# Variants of a minibinder against the toxin YoeB

YoeB is the ribonuclease toxin of a bacterial toxin–antitoxin system.

Target sequence: MEIFLTEEFQKRYQELPKTIQRKAEKRENLFHQNPFHPSLHTEKIEPKGKEVWSFRIDKRYRIFFRFIDGGKTLFLTVGPHDWIYKIRF

Starting binder, 90 residues: LLKKVKKELREAYVEYAKKAKDYLSSYAYKAAAGSEAAVQKAKSKIVKEFQSSLNTIVAKAYHKLSDDEKVQVAALMDKLNAGVKKILNQ

The predicted pose of the binder on its target:
Amino acid sequence: MEIFLTEEFQKRYQELPKTIQRKAEKRENLFHQNPFHPSLHTEKIEPKGKEVWSFRIDKRYRIFFRFIDGGKTLFLTVGPHDWIYKIRF
Amino acid sequence: LLKKVKKELREAYVEYAKKAKDYLSSYAYKAAAGSEAAVQKAKSKIVKEFQSSLNTIVAKAYHKLSDDEKVQVAALMDKLNAGVKKILNQ
């Protein structure tokens, strides 16, 4: 699985506390192995037509992503869990 | 839905297990035998394509699966991915 990062993701990732960045690296490694691993709590975000997903870094933060053609994955942004309800893509 | 998803995952496994075995018997593998980097790149391509196939199958149905069904599907994905890797590394 090939992963691409947006500029927004890179910017917001750099703004995370270092402890969260380290957790994110471990969660990204697990995501590489199996994006549907239960501990990731992977879910598709409403509205359904946007094809946006998220997976959990920890209880506080999630990575928001999209599956793309050719088995590629695009990381869109990273932020607090409650962004599931607030972010428009 | 769970039975259909499991069937599709297993069918993809049969396809890619054959692809892995065919590679190990191929002239391309024999020609690359002196280059560990070339062999690992080719094996990695098969593994990544298989992963992508499973991810696509699961992503299409995931929102319709119960939490217990999601756990079962994830476990099957791990087993099948490990199976293709085992063919290529043994």

The site centres on the target loop from Asn34 to His37, flanked by His32, Gln33 and Pro38, with Met1 and the strand residues Trp53, Phe67 and Gly71 nearby. The binder meets it with helices 3 and 4. Every structure and binding outcome here comes from prediction, not measurement. Each trial mutates the parent, meaning the best design so far, and is compared with it.

## Helix 4 and the target loop

Trial 1 changes binder Val71 to Ser and Asp78 to His, and computed binding goes down sharply. In the parent, Val71 rests against target Pro38 and Asp78 hydrogen-bonds to target Asn34. The variant cannot be placed reliably, and either mutation could be responsible.

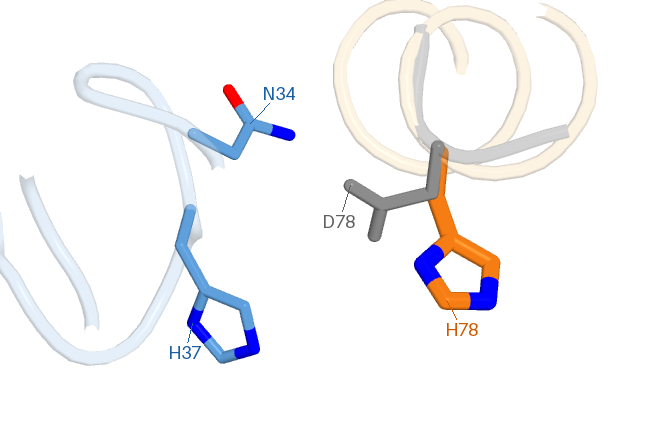
Asp78 to His, overlaid on the parent's pose, with the old side chain gray, the new one orange and target Asn34 and His37 blue. Each close-up shows one of several predicted models, with close polar atoms joined by dashes; some don't hold up in repeat predictions, and the text doesn't count them.

In trial 2, Val71 to Ala with Ala74 to Lys also sends computed binding far down. Both original residues contact target Pro38, and the backbone of Ala74 bonds to target Asn34. No dependable complex emerges; lysine may crowd the loop, or the trimmed valine may be missed.

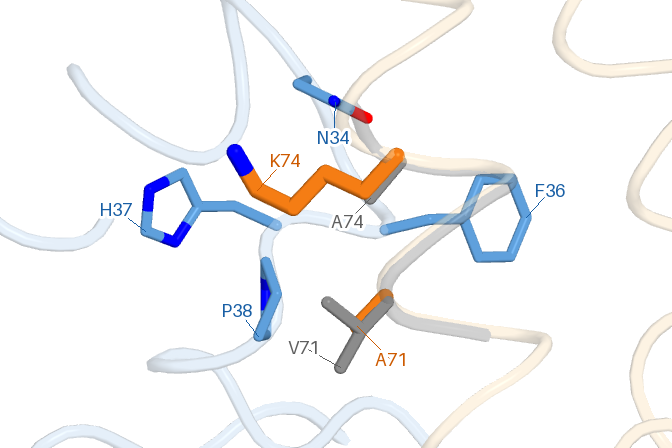
Ala74 to Lys and Val71 to Ala, overlaid on the parent's pose near target Asn34 and Pro38.

## Helix 3 and the target's amino terminus

Trial 3 changes Lys48 to Asn, and computed binding goes up. The lysine only grazes target Met1, whereas asparagine hydrogen-bonds to its backbone. A short amide is probably easier to hold against the main chain than a long, flexible amine. This variant becomes the parent.

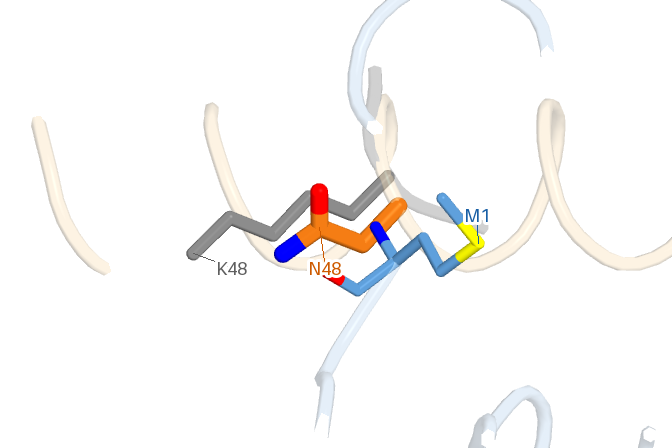
Lys48 to Asn beside target Met1.

## Helix 4 beside Asn34 and Pro38

With Ala74 to Ile and Asp78 to Glu in trial 4, computed binding falls steeply. Isoleucine lies against target Phe36 and Pro38, but neither mutated position keeps its hydrogen bond to target Asn34. The larger side chains may hold the helix away from the loop.

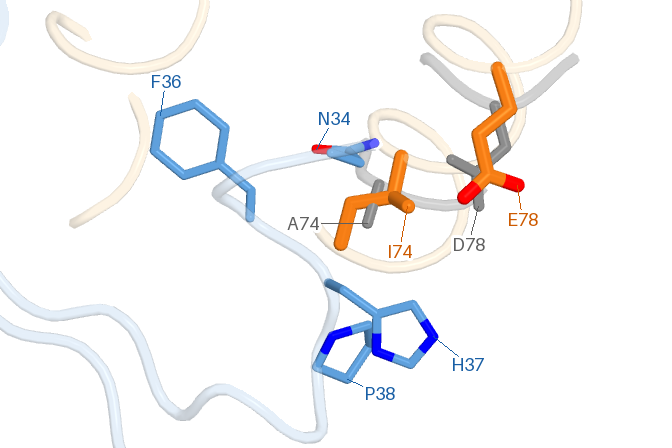
Ala74 to Ile and Asp78 to Glu with target Asn34, Phe36, His37 and Pro38.

Trial 5, Ala74 to Ser, leaves computed binding about level. Serine keeps alanine's contacts and adds hydrogen bonds to target Asn34 and the backbone of target Phe36. These may only repay the cost of taking a hydroxyl out of water. The parent retains alanine.

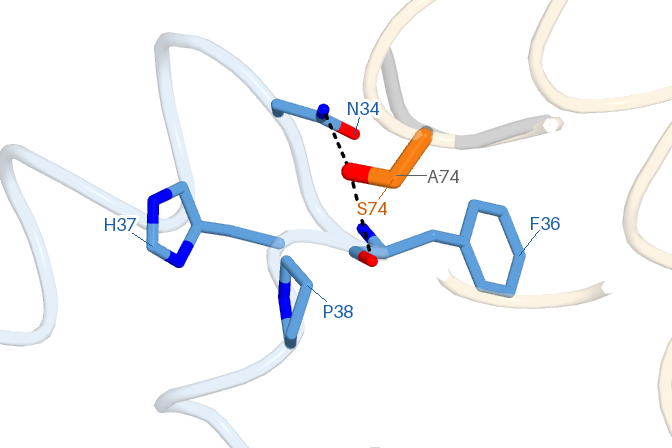
Ala74 to Ser with target Asn34, Phe36, His37 and Pro38.

## Helix 3 across the aromatic patch and its rim

Trial 6 changes Asn55 to Tyr, and computed binding goes down a long way. Asparagine sits against target Pro35. Tyrosine also reaches target Met1, Phe36, Phe67 and Gly71, and bonds to the backbone of Gly71 and Lys72. These richer contacts do not explain the loss.

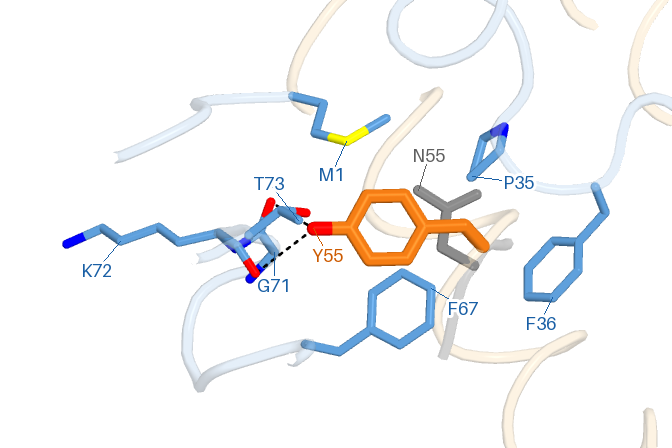
Asn55 to Tyr among target Met1, Pro35, Phe36, Phe67, Gly71 and Lys72.

Asn55 to Leu, in trial 7, likewise lowers computed binding greatly. Leucine touches target Pro35 and Phe36, but binder Gln51, a turn away, loses its hydrogen bonds to the backbone of target His32 and Gln33. Both replacements suggest that a compact polar residue seats this helix better.

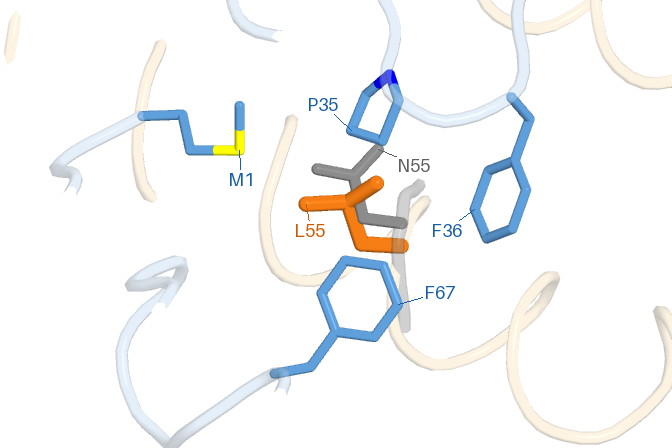
Asn55 to Leu with target Met1, Pro35, Phe36 and Phe67.

Trial 8 takes Ala59 to Val, and computed binding goes down. Alanine nestles against target Trp53, while valine meets target Phe36 and Phe67 instead. Binder Gln51 again loses its bonds to target His32 and Gln33, so the added bulk may shift the helix.

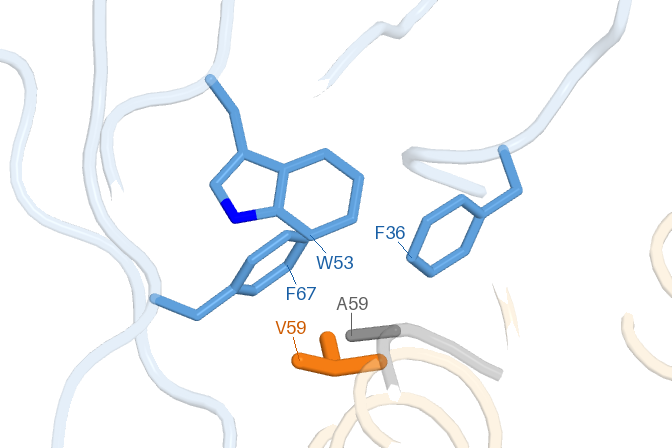
Ala59 to Val with target Phe36, Trp53 and Phe67.

In trial 9, Gln51 to Leu brings computed binding down. The parent's glutamine hydrogen-bonds to the backbone of target Met1, His32 and Gln33. Leucine has no polar group to offer and merely brushes them. A new nonpolar contact between binder Asn48 and target Met1 apparently does not compensate.

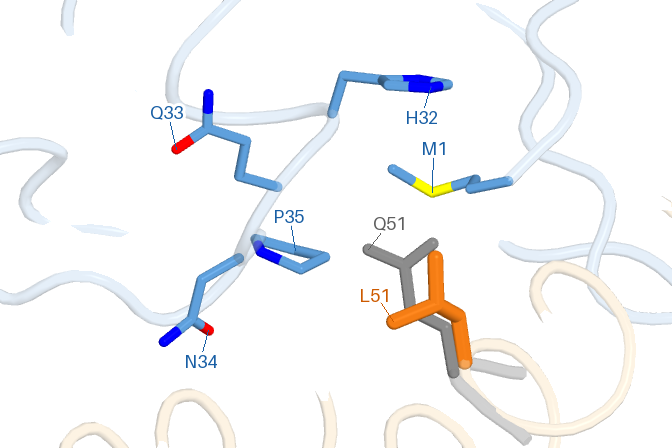
Gln51 to Leu near target Met1, His32 and Gln33.

Trial 10 changes Ala59 to Leu, and computed binding plunges. Where alanine fits against target Trp53, leucine leaves the binder without a trustworthy placement. Since it fares worse than the smaller valine, space here seems very limited.

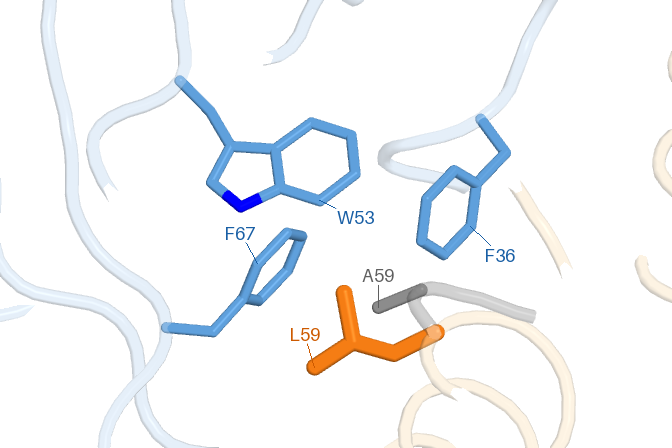
Ala59 to Leu with target Phe36, Trp53 and Phe67.

## The positions facing Asn34 and Trp53

Trial 11 makes Asp78 to His alone, and computed binding goes far down. Aspartate's hydrogen bond to target Asn34 gives way to an uncertain interface. This mutation is therefore enough for a loss like that in trial 1, though that does not show Val71 to Ser is harmless.

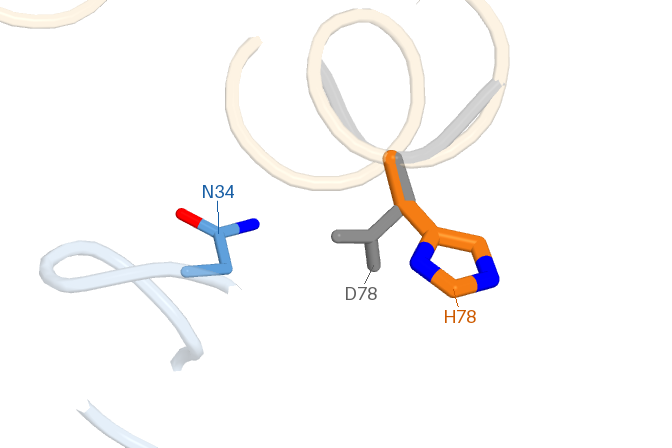
Asp78 to His, overlaid on the parent's pose beside target Asn34.

Asp78 to Glu, in trial 12, also drives computed binding down heavily. Glutamate keeps the charge and still touches target Asn34, but the hydrogen bond is gone. The extra methylene probably puts the carboxylate out of position, implying that charge alone is insufficient.

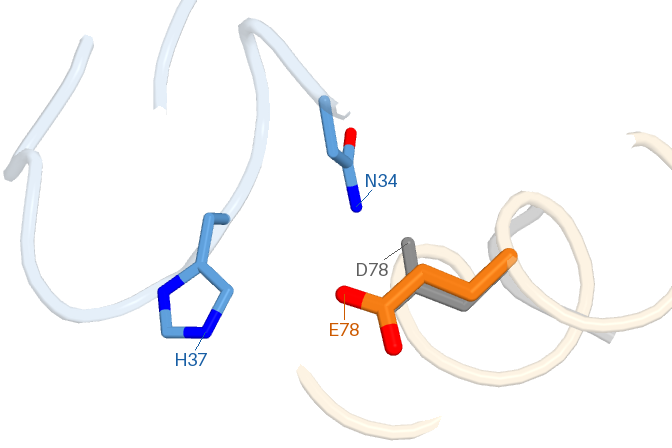
Asp78 to Glu with target Asn34 and His37.

Trial 13 combines Ala59 to Gln with Asp78 to Pro, and computed binding drops sharply. The parent's residues engage target Trp53 and Asn34 respectively, while the variant has no reliable arrangement to inspect. Glutamine may be too large, and proline lacks a hydrogen-bonding side chain and may distort helix 4; their effects cannot be separated.

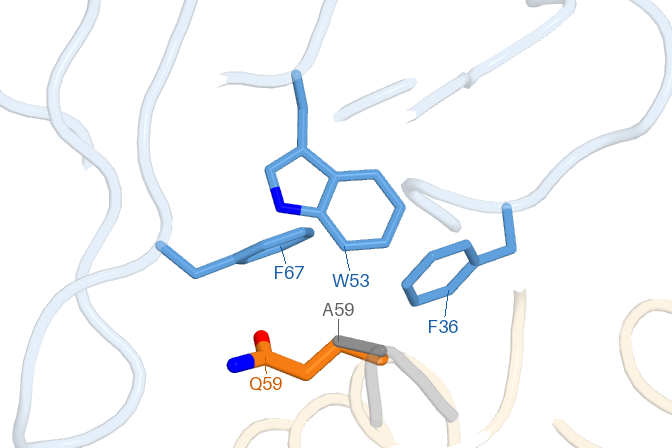
Ala59 to Gln with target Phe36, Trp53 and Phe67.

## Helix 3 opposite Gly71

In trial 14, Ser52 to Gly sends computed binding up. Both residues make only glancing contact with target Gly71. Elsewhere, binder Asn48 settles against target Met1, binder Gln51 loses its bond to target Gln33, and binder Ala74 loses contact with target Pro38. The binder may be reseating slightly, but the contacts do not clearly explain the gain. Gly52 is carried forward.

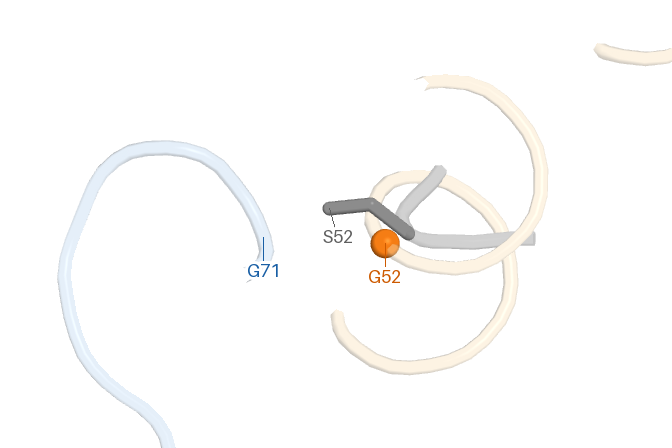
Ser52 to Gly opposite target Gly71.

## Helix 2 and the loop-facing side of helix 4

Trial 15 pairs Tyr27 to Asp with Ala74 to Ser, and computed binding goes up. Position 27, on helix 2, has no persistent target contact before or after. Ser74 keeps alanine's backbone bond to target Asn34, adds hydrogen bonds to Asn34 and the target's Phe36 backbone, and restores contact with target Pro38. Yet serine was neutral in an earlier parent, so neither mutation can take sole credit. Both enter the parent.

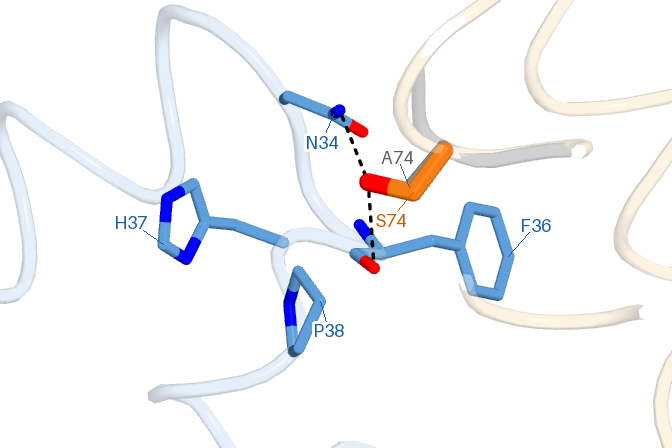
Ala74 to Ser beside target Asn34, Phe36, His37 and Pro38.

Trial 16 changes Asp78 to Val, and computed binding goes down steeply. Valine still leans on target Asn34, but its side chain cannot hydrogen-bond. Binder Ser74 also loses its backbone bond to Asn34 and its bond to the target's Phe36 backbone, suggesting that aspartate steadies the neighbouring network.

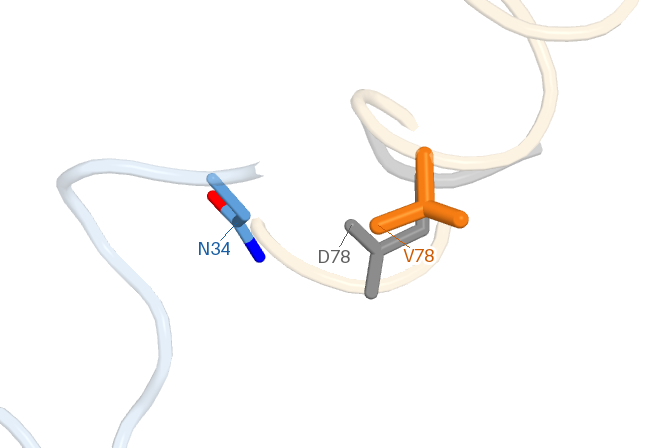
Asp78 to Val beside target Asn34.

With Ser74 to Arg and Asp78 to Ser in trial 17, computed binding falls a long way. Both parent residues hydrogen-bond to target Asn34, and the variant cannot be positioned with confidence. Arginine is plausibly too bulky at 74, and serine too short at 78.

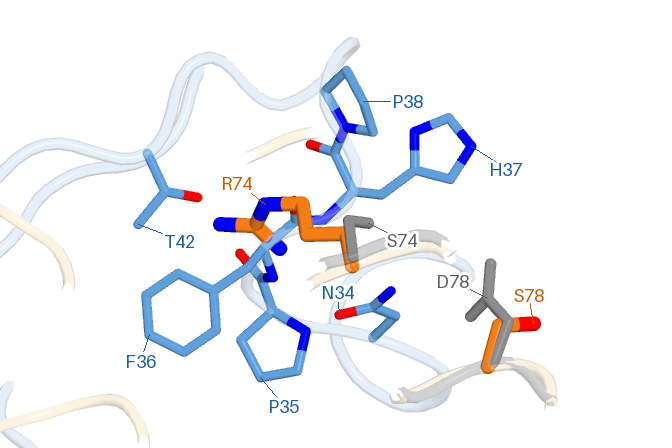
Ser74 to Arg and Asp78 to Ser, overlaid on the parent's pose near target Asn34 to Pro38 and Thr42.

## The whole interface

The best design comes from trial 15 and carries Tyr27 to Asp, Lys48 to Asn, Ser52 to Gly and Ala74 to Ser. Its computed binding is far above the start's, and its interface is predicted with confidence.

Final sequence: LLKKVKKELREAYVEYAKKAKDYLSSDAYKAAAGSEAAVQKAKSKIVNEFQGSLNTIVAKAYHKLSDDEKVQVSALMDKLNAGVKKILNQ

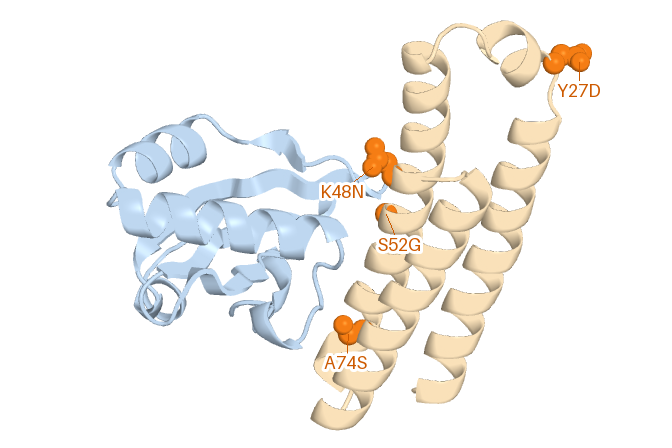
The final complex, with the target pale blue, the binder pale orange and side chains that differ from the start as orange spheres.

On binder helix 4, the predictions favor short side chains matched to the target loop. Position 78 calls for aspartate bonded to target Asn34, since every variant replacing it, even with glutamate, loses heavily. Position 74 suits alanine or serine. Larger residues there fare badly, although each comes with a second mutation.

On helix 3, they favor the amides Asn48 and Gln51, both bonded to the backbone of target Met1 in the final design, along with glycine at 52. Asn55 suits target Pro35 and Phe67, and Ala59 fits the space beside target Trp53 and Phe67. Binder Val58, Tyr62 and, from helix 4, Met77 cover target Phe36, though no trial tests them.

The predictions argue against adding bulk at 59, swapping the amides at 51 and 55 for hydrophobic residues, or changing the aspartate at 78. At this site they favor a close fit and well-placed hydrogen bonds over a larger contact surface.